Substitutions in a nanobody designed against barrier-to-autointegration factor

The target was barrier-to-autointegration factor: MSSTSKKHRNFIAEPIRGKRVTELPGIGETLGERLSGRGYNTADKVLGQYLVMDRDRRSFERFLRKNCNANSKQVSDCYNGLDTWSKEFL

The starting nanobody, numbered sequentially like the target, was: EVQLVESGGGLVQPGGSLTLSCAASGFTVSDYRTAWYRQAPGKKRELVAYINSDGFTGYMKSVKGRFTISRDNAKNSVYLQMNSLRAEDTAVYYCAAIDLDYNPVYWGQGTLVTVSS

The two are predicted to dock like this:
Amino acid sequence: MSSTSKKHRNFIAEPIRGKRVTELPGIGETLGERLSGRGYNTADKVLGQYLVMDRDRRSFERFLRKNCNANSKQVSDCYNGLDTWSKEFL
Amino acid sequence: EVQLVESGGGLVQPGGSLTLSCAASGFTVSDYRTAWYRQAPGKKRELVAYINSDGFTGYMKSVKGRFTISRDNAKNSVYLQMNSLRAEDTAVYYCAAIDLDYNPVYWGQGTLVTVSS
Repeated sequence: MSSTSKKHRNFIAEPIRGKRVTELPGIGETLGERLSGRGYNTADKVLGQYLVMDRDRRSFERFLRKNCNANSKQVSDCYNGLDTWSKEFL
Repeated sequence: EVQLVESGGGLVQPGGSLTLSCAASGFTVSDYRTAWYRQAPGKKRELVAYINSDGFTGYMKSVKGRFTISRDNAKNSVYLQMNSLRAEDTAVYYCAAIDLDYNPVYWGQGTLVTVSS
């Protein structure tokens, strides 16, 4: 079972309000601390970036690498979580 | 009665500037995320910029560095300063109050911005 299966299912099942950035798939404590240091301390702030980037995967990958040094699996997991969440709730 | 009223749209030359205003009544604007959307003829409505209740902002790629969203809580208003305007910025601009899950709650009527020689 991949690291995304349970965390991903939990994330996409609920509203995003009130969630810390570390509740995003692929974003653990280390990446979450780095994102928070750049002002992205809640999941909705990262969702906001995904949305203003017109849901573009490559732009979002660059954003995550720049702001928290995420690896390719972590970025993919986070993107897929946000993309699935947005399709379910938006 | 709850309202959002946009103003400040108009005709401007490329490279020019405009300030759009969004005055809220019937609710406290800082309790919501406020966003500017725009819709050009024949295109879908797109998210341009937002300001969260705590003041955090985000911008679409094509306007970052040219547009600035801000909020004045005393006037219960949100603004969009648009600089270095381009023909592709031509659209009807809408102010919206959005909940913390990015669902629109209230919309303004829209204000037309035309960037043309």

All structures and binding effects described here were predicted by computation, and none was measured.

The first mutant changed Tyr32 to Leu in CDR1 and Tyr102 to Pro in CDR3. Tyr32 had no consistent contact, whereas Tyr102 hydrogen-bonded to the backbone of target Asp44 and lay against target Leu47, Gly48 and Leu51. The pair was predicted to be damaging, and the starting design remained the template for further substitution. The mutant could not be placed reliably on the target. Loss of the Tyr102 ring was a likely cause, although the two substitutions were not separated.

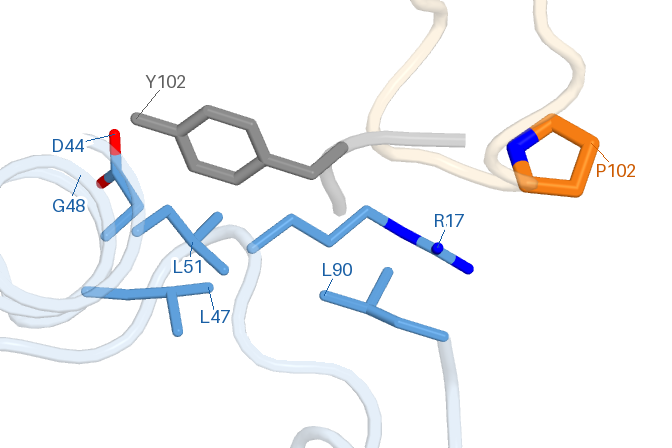
Tyr102 to Pro, overlaid on the template's pose near target Asp44, Leu47, Gly48 and Leu51, with the old side chain gray, the new one orange and target residues blue. The close-ups each come from a single predicted structure, whose polar contacts are dashed; only those that persist from model to model count as bonds in the text.

In CDR1, Arg33 to Gly removed a side chain that formed a salt bridge with target Asp44. Predicted affinity increased, and the mutant became the template. Gly33 made no lasting contact, so the contacts did not explain the gain. Possibly the cost of confining a long, charged side chain had outweighed the salt bridge.

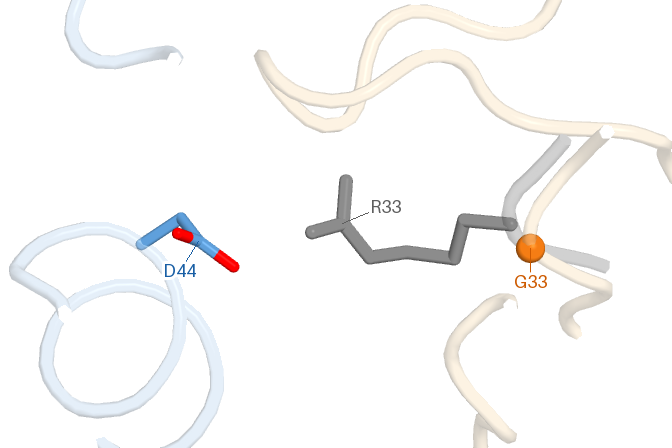
Arg33 to Gly beside target Asp44.

Tyr102 to Arg replaced the CDR3 ring that rested on target Asp44, Leu47, Gly48 and Leu51. This mutant was expected to be a much weaker binder and was discarded. No dependable binding orientation emerged. The largely nonpolar helical patch probably suited an aromatic ring better than a flexible cation.

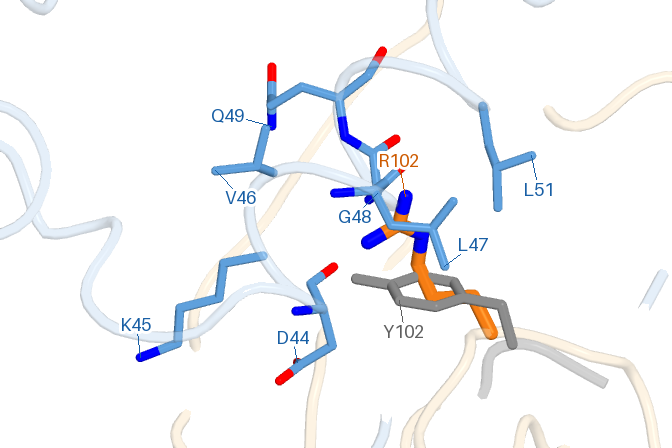
Tyr102 to Arg, overlaid on the template's pose near target Asp44, Leu47, Gly48 and Leu51.

Phe56 to Tyr added a hydroxyl to the CDR2 ring that contacted target Gly39, Tyr40 and Lys45. Predicted affinity decreased, so Phe56 stayed. Tyrosine touched the same three residues without gaining a hydrogen bond, suggesting that its hydroxyl lost some contact with water and received nothing in return.

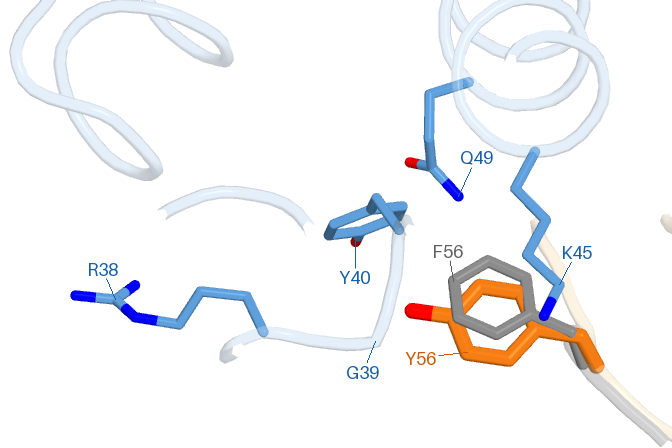
Phe56 to Tyr beside target Gly39, Tyr40 and Lys45.

Asp101 to Met altered a CDR3 residue that touched target Pro15, Ile16, Arg17 and Trp85, hydrogen-bonded to the backbone of Ile16 and Arg17, and formed a salt bridge with Arg17. The substitution was predicted to be damaging and was not kept. Methionine retained only the Trp85 contact, presumably because it lacked the carboxylate that had engaged the target loop.

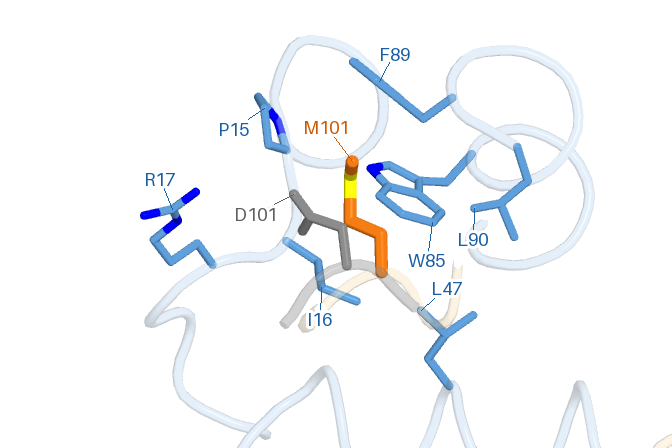
Asp101 to Met near target Pro15, Ile16, Arg17 and Trp85.

The next mutant combined Asp54 to Trp in CDR2 with Asn103 to Trp in CDR3. Asp54 had formed a salt bridge with target Lys45, while Asn103 only grazed target Phe89 and Leu90. Predicted affinity decreased sharply, leaving the template unchanged. The modelled complex was too uncertain to assign contacts. The lost charge pair, the bulk of two indole rings, or both could have been responsible.

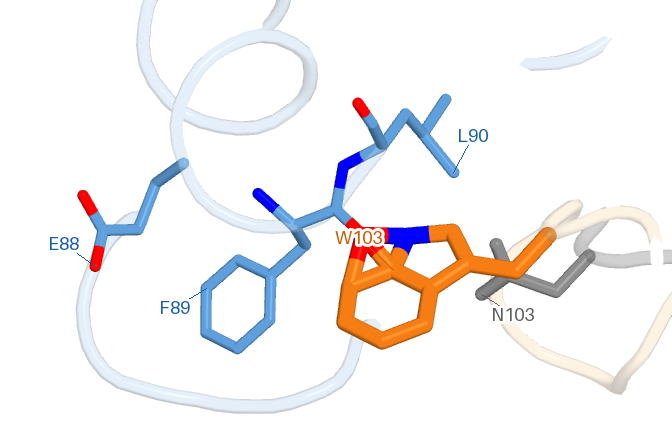
Asn103 to Trp near target Glu88, Phe89 and Leu90.

Leu100 to Glu placed an acid at a CDR3 position that leaned on target Arg17. It was predicted to be tolerated, with no clear gain, and the template kept leucine. Glu100 still touched Arg17 but formed no salt bridge, and binder Asp101 lost its packing against that arginine. A nearby opposite charge was apparently not enough to help.

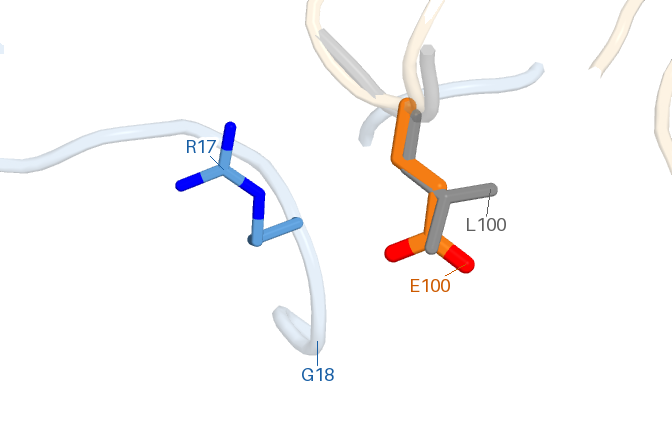
Leu100 to Glu beside target Arg17 and Gly18.

In CDR2, Asn52 to Leu replaced a residue in marginal contact with target Asp44 and Lys45. The result was expected to be a stronger binder and became the template. Leu52 packed against Lys45, probably offering the hydrocarbon stem of that lysine a better partner than the polar amide had.

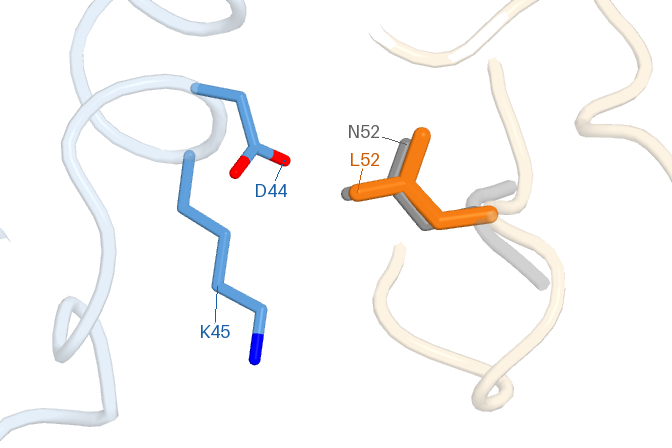
Asn52 to Leu beside target Asp44 and Lys45.

Gly33 to Phe in CDR1 was then paired with Val105 to Pro in CDR3, two positions with no persistent target contact. Together they were predicted to be advantageous, and both were carried forward. Phe33 settled on target Gly48, and Pro105 on target Leu90. Elsewhere in the binder, Asp31 gained a backbone hydrogen bond to target Arg17, Leu52 reached target Asp44, and Ile98 met target Leu90. Binder Asp101, however, lost its hydrogen bonds to the target backbone and its contact with Ile16. CDR3 appeared to have shifted, with Phe33 taking over part of the helical surface formerly covered by Tyr102, but neither substitution could be credited alone.

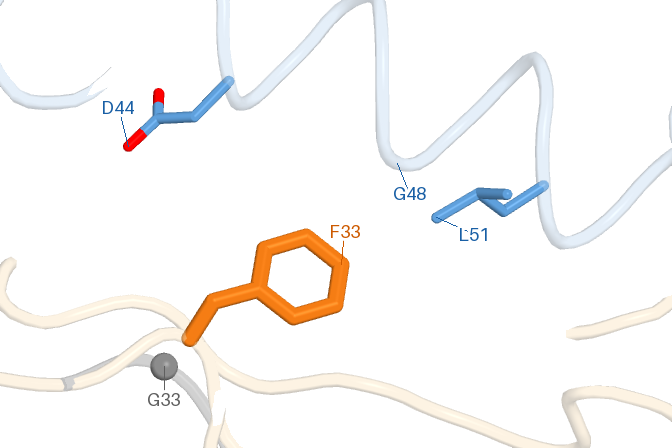
Gly33 to Phe near target Asp44, Gly48 and Leu51, with the earlier binder overlaid on the new pose.

Tyr102 to Arg was tried again in this template, where the tyrosine touched only target Pro15. Predicted affinity was essentially unchanged, and tyrosine was retained. Arg102 hydrogen-bonded to the backbone of target Ala13 and contacted target Phe89, while binder Pro105 lost its contact with target Leu90. The contrast with the earlier result probably arose because position 102 no longer faced the nonpolar helical patch.

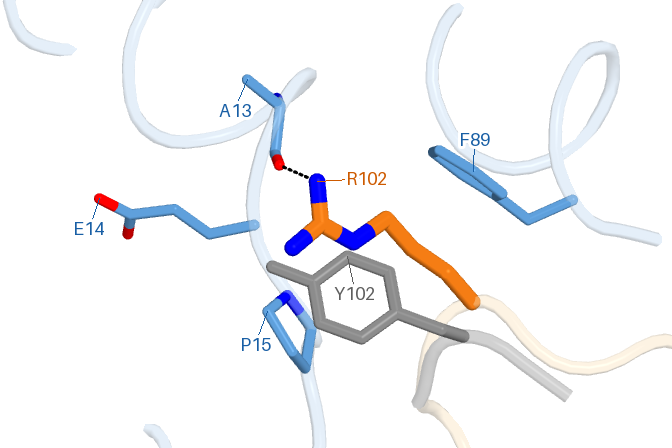
Tyr102 to Arg near target Ala13, Glu14, Pro15 and Phe89.

Two CDR2 substitutions followed together, Leu52 to Arg and Gly58 to Pro. Leu52 had rested on target Asp44 and Lys45, and Gly58 had just brushed target Gln49 and Val52. The combination was predicted to be severely damaging and was dropped. No convincing bound arrangement was found. Arginine may have been unfavorable beside target Lys45, or proline may have distorted the backbone at position 58.

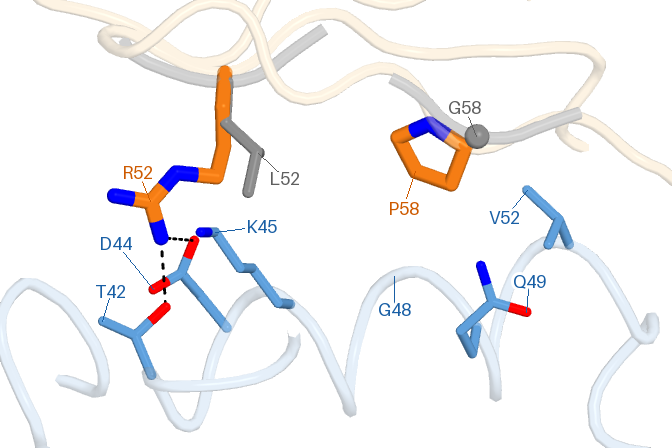
Leu52 to Arg and Gly58 to Pro near target Asp44, Lys45, Gln49 and Val52.

Another mutant joined Leu52 to Thr with Asp101 to Glu. In the template, Leu52 contacted target Asp44 and Lys45, while Asp101 touched only target Pro15. Predicted affinity increased, making this the new template. Thr52 kept the Asp44 contact, and Glu101 lay against Pro15 and formed a salt bridge with target Arg17. Binder Phe33 also gained contact with target Asp44, and Phe56 with target Gly39. The extra methylene of glutamate plausibly let the shifted loop reach Arg17 again, though threonine may have contributed too.

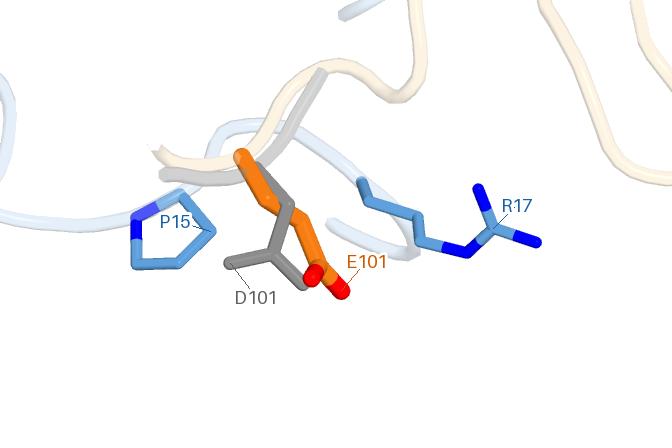
Asp101 to Glu beside target Pro15 and Arg17.

With the binder's tyrosine now against target Pro15 and Phe89, Tyr102 to Arg was repeated. It was predicted to be tolerated but was not adopted. Arg102 hydrogen-bonded to the backbone of target Ala13 and touched target Ala13, Glu14, Pro15 and Phe89. These wider contacts may have merely offset the cost of restraining a flexible, charged side chain.

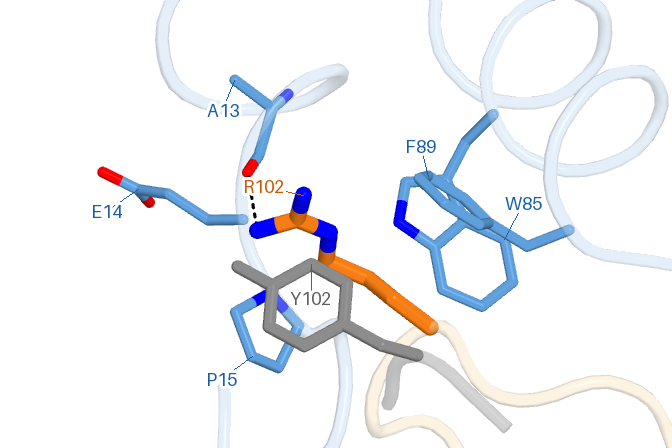
Tyr102 to Arg among target Ala13, Glu14, Pro15, Trp85 and Phe89.

Thr52 to Arg and Glu101 to Asp were introduced together, replacing the threonine on target Asp44 and shortening the acid that touched target Pro15 and paired with Arg17. A far weaker binder was expected, and the template stood. Arg52 hydrogen-bonded to target Thr42 and formed a salt bridge with Asp44, but also sat close to the positive charge of target Lys45. Asp101 kept the salt bridge and lost Pro15. Among other shifts, binder Asp99 traded a backbone hydrogen bond to Arg17 for a salt bridge, binder Glu46 approached the like-charged target Asp54, and Phe33 and Ile98 lost contact with target Asp44 and Leu90, respectively. Repulsion and disturbed packing probably outweighed the new bonds. Both mutants carrying Arg52 fared badly, but neither isolated it.

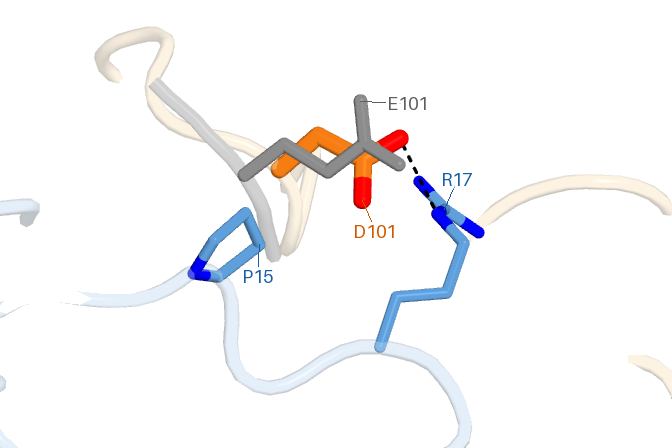
Glu101 to Asp beside target Pro15 and Arg17.

Gly58 to Tyr put a large ring at a CDR2 position that scarcely reached target Gln49 and Val52. Predicted affinity decreased steeply, and glycine was kept. Tyr58 packed against both residues and hydrogen-bonded to Gln49, so its contacts did not account for the loss. As with the proline mutant, the site may have needed the small size or backbone freedom of glycine.

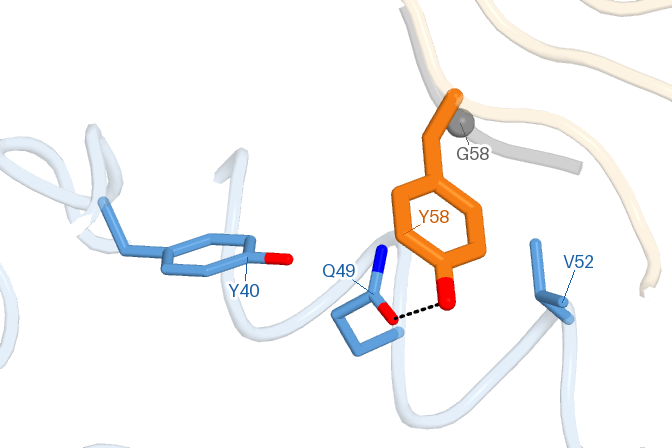
Gly58 to Tyr near target Tyr40, Gln49 and Val52.

Phe56 to Trp was combined with Asn103 to Gly. Phe56 had covered target Gly39, Tyr40 and Lys45, while Asn103 had made only glancing contact with target Phe89. The pair was predicted to be damaging and was set aside. Trp56 reached no new partners, Gly103 had no stable contact, and binder Pro105 parted from target Leu90. The larger ring may have fitted less well, or glycine may have loosened CDR3.

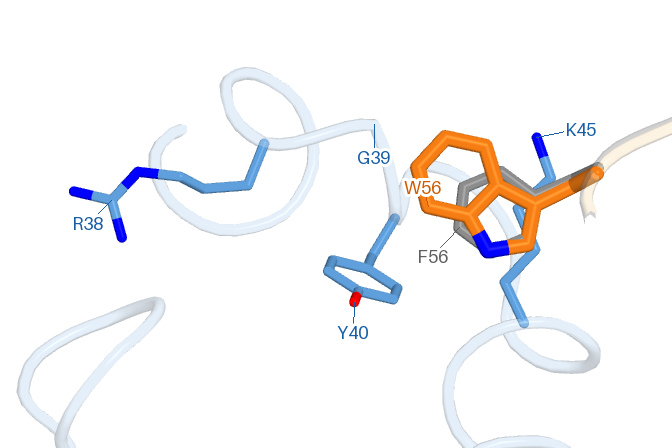
Phe56 to Trp near target Arg38, Gly39, Tyr40 and Lys45.

The best design differed from the start by Arg33 to Phe, Asn52 to Thr, Asp101 to Glu and Val105 to Pro. Its interface was modelled with confidence, and it was expected to be a much stronger binder than the starting nanobody.

Its sequence was: EVQLVESGGGLVQPGGSLTLSCAASGFTVSDYFTAWYRQAPGKKRELVAYITSDGFTGYMKSVKGRFTISRDNAKNSVYLQMNSLRAEDTAVYYCAAIDLEYNPPYWGQGTLVTVSS

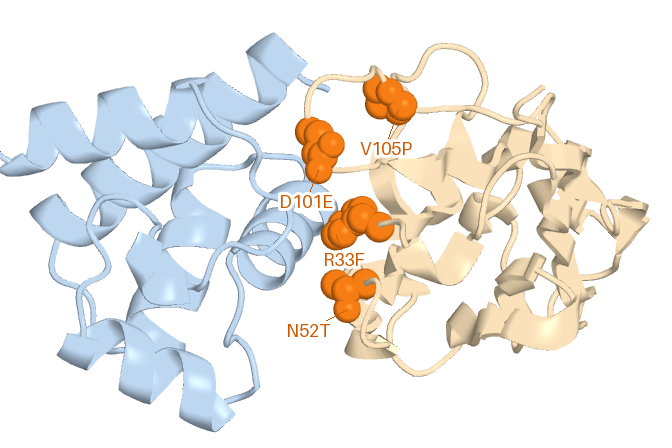
The final complex, with the target pale blue, the binder pale orange and the side chains that differ from the start as orange spheres.

Overall, the predictions favored uncharged packing along the target helix from Asp44 to Val52. In the best design, binder Phe33, Tyr50 and Thr52 supplied this, supported by framework Leu47 and Met60, while Phe56 covered target Gly39, Tyr40 and Lys45. Salt bridges flanked this surface, joining binder Asp54 to target Lys45 and binder Lys44 to target Asp54. In CDR3, the favored arrangement had an acid at position 101 long enough to reach target Arg17, backbone hydrogen bonds from Leu100 to target Ile16 and Arg17, and nonpolar Ile98 and Pro105 against target Leu90.

The predictions disfavored arginine at binder position 33, tyrosine at 56 or 58, and methionine at 101. Arg52, Trp54, Trp56 and Pro58 were also suspect, although each appeared only in double mutants. Position 102 favored tyrosine while it faced the helix and accepted arginine once it had moved. Added salt bridges and hydrogen bonds did not by themselves raise predicted affinity, which seemed to depend on how well each side chain fitted its current surroundings.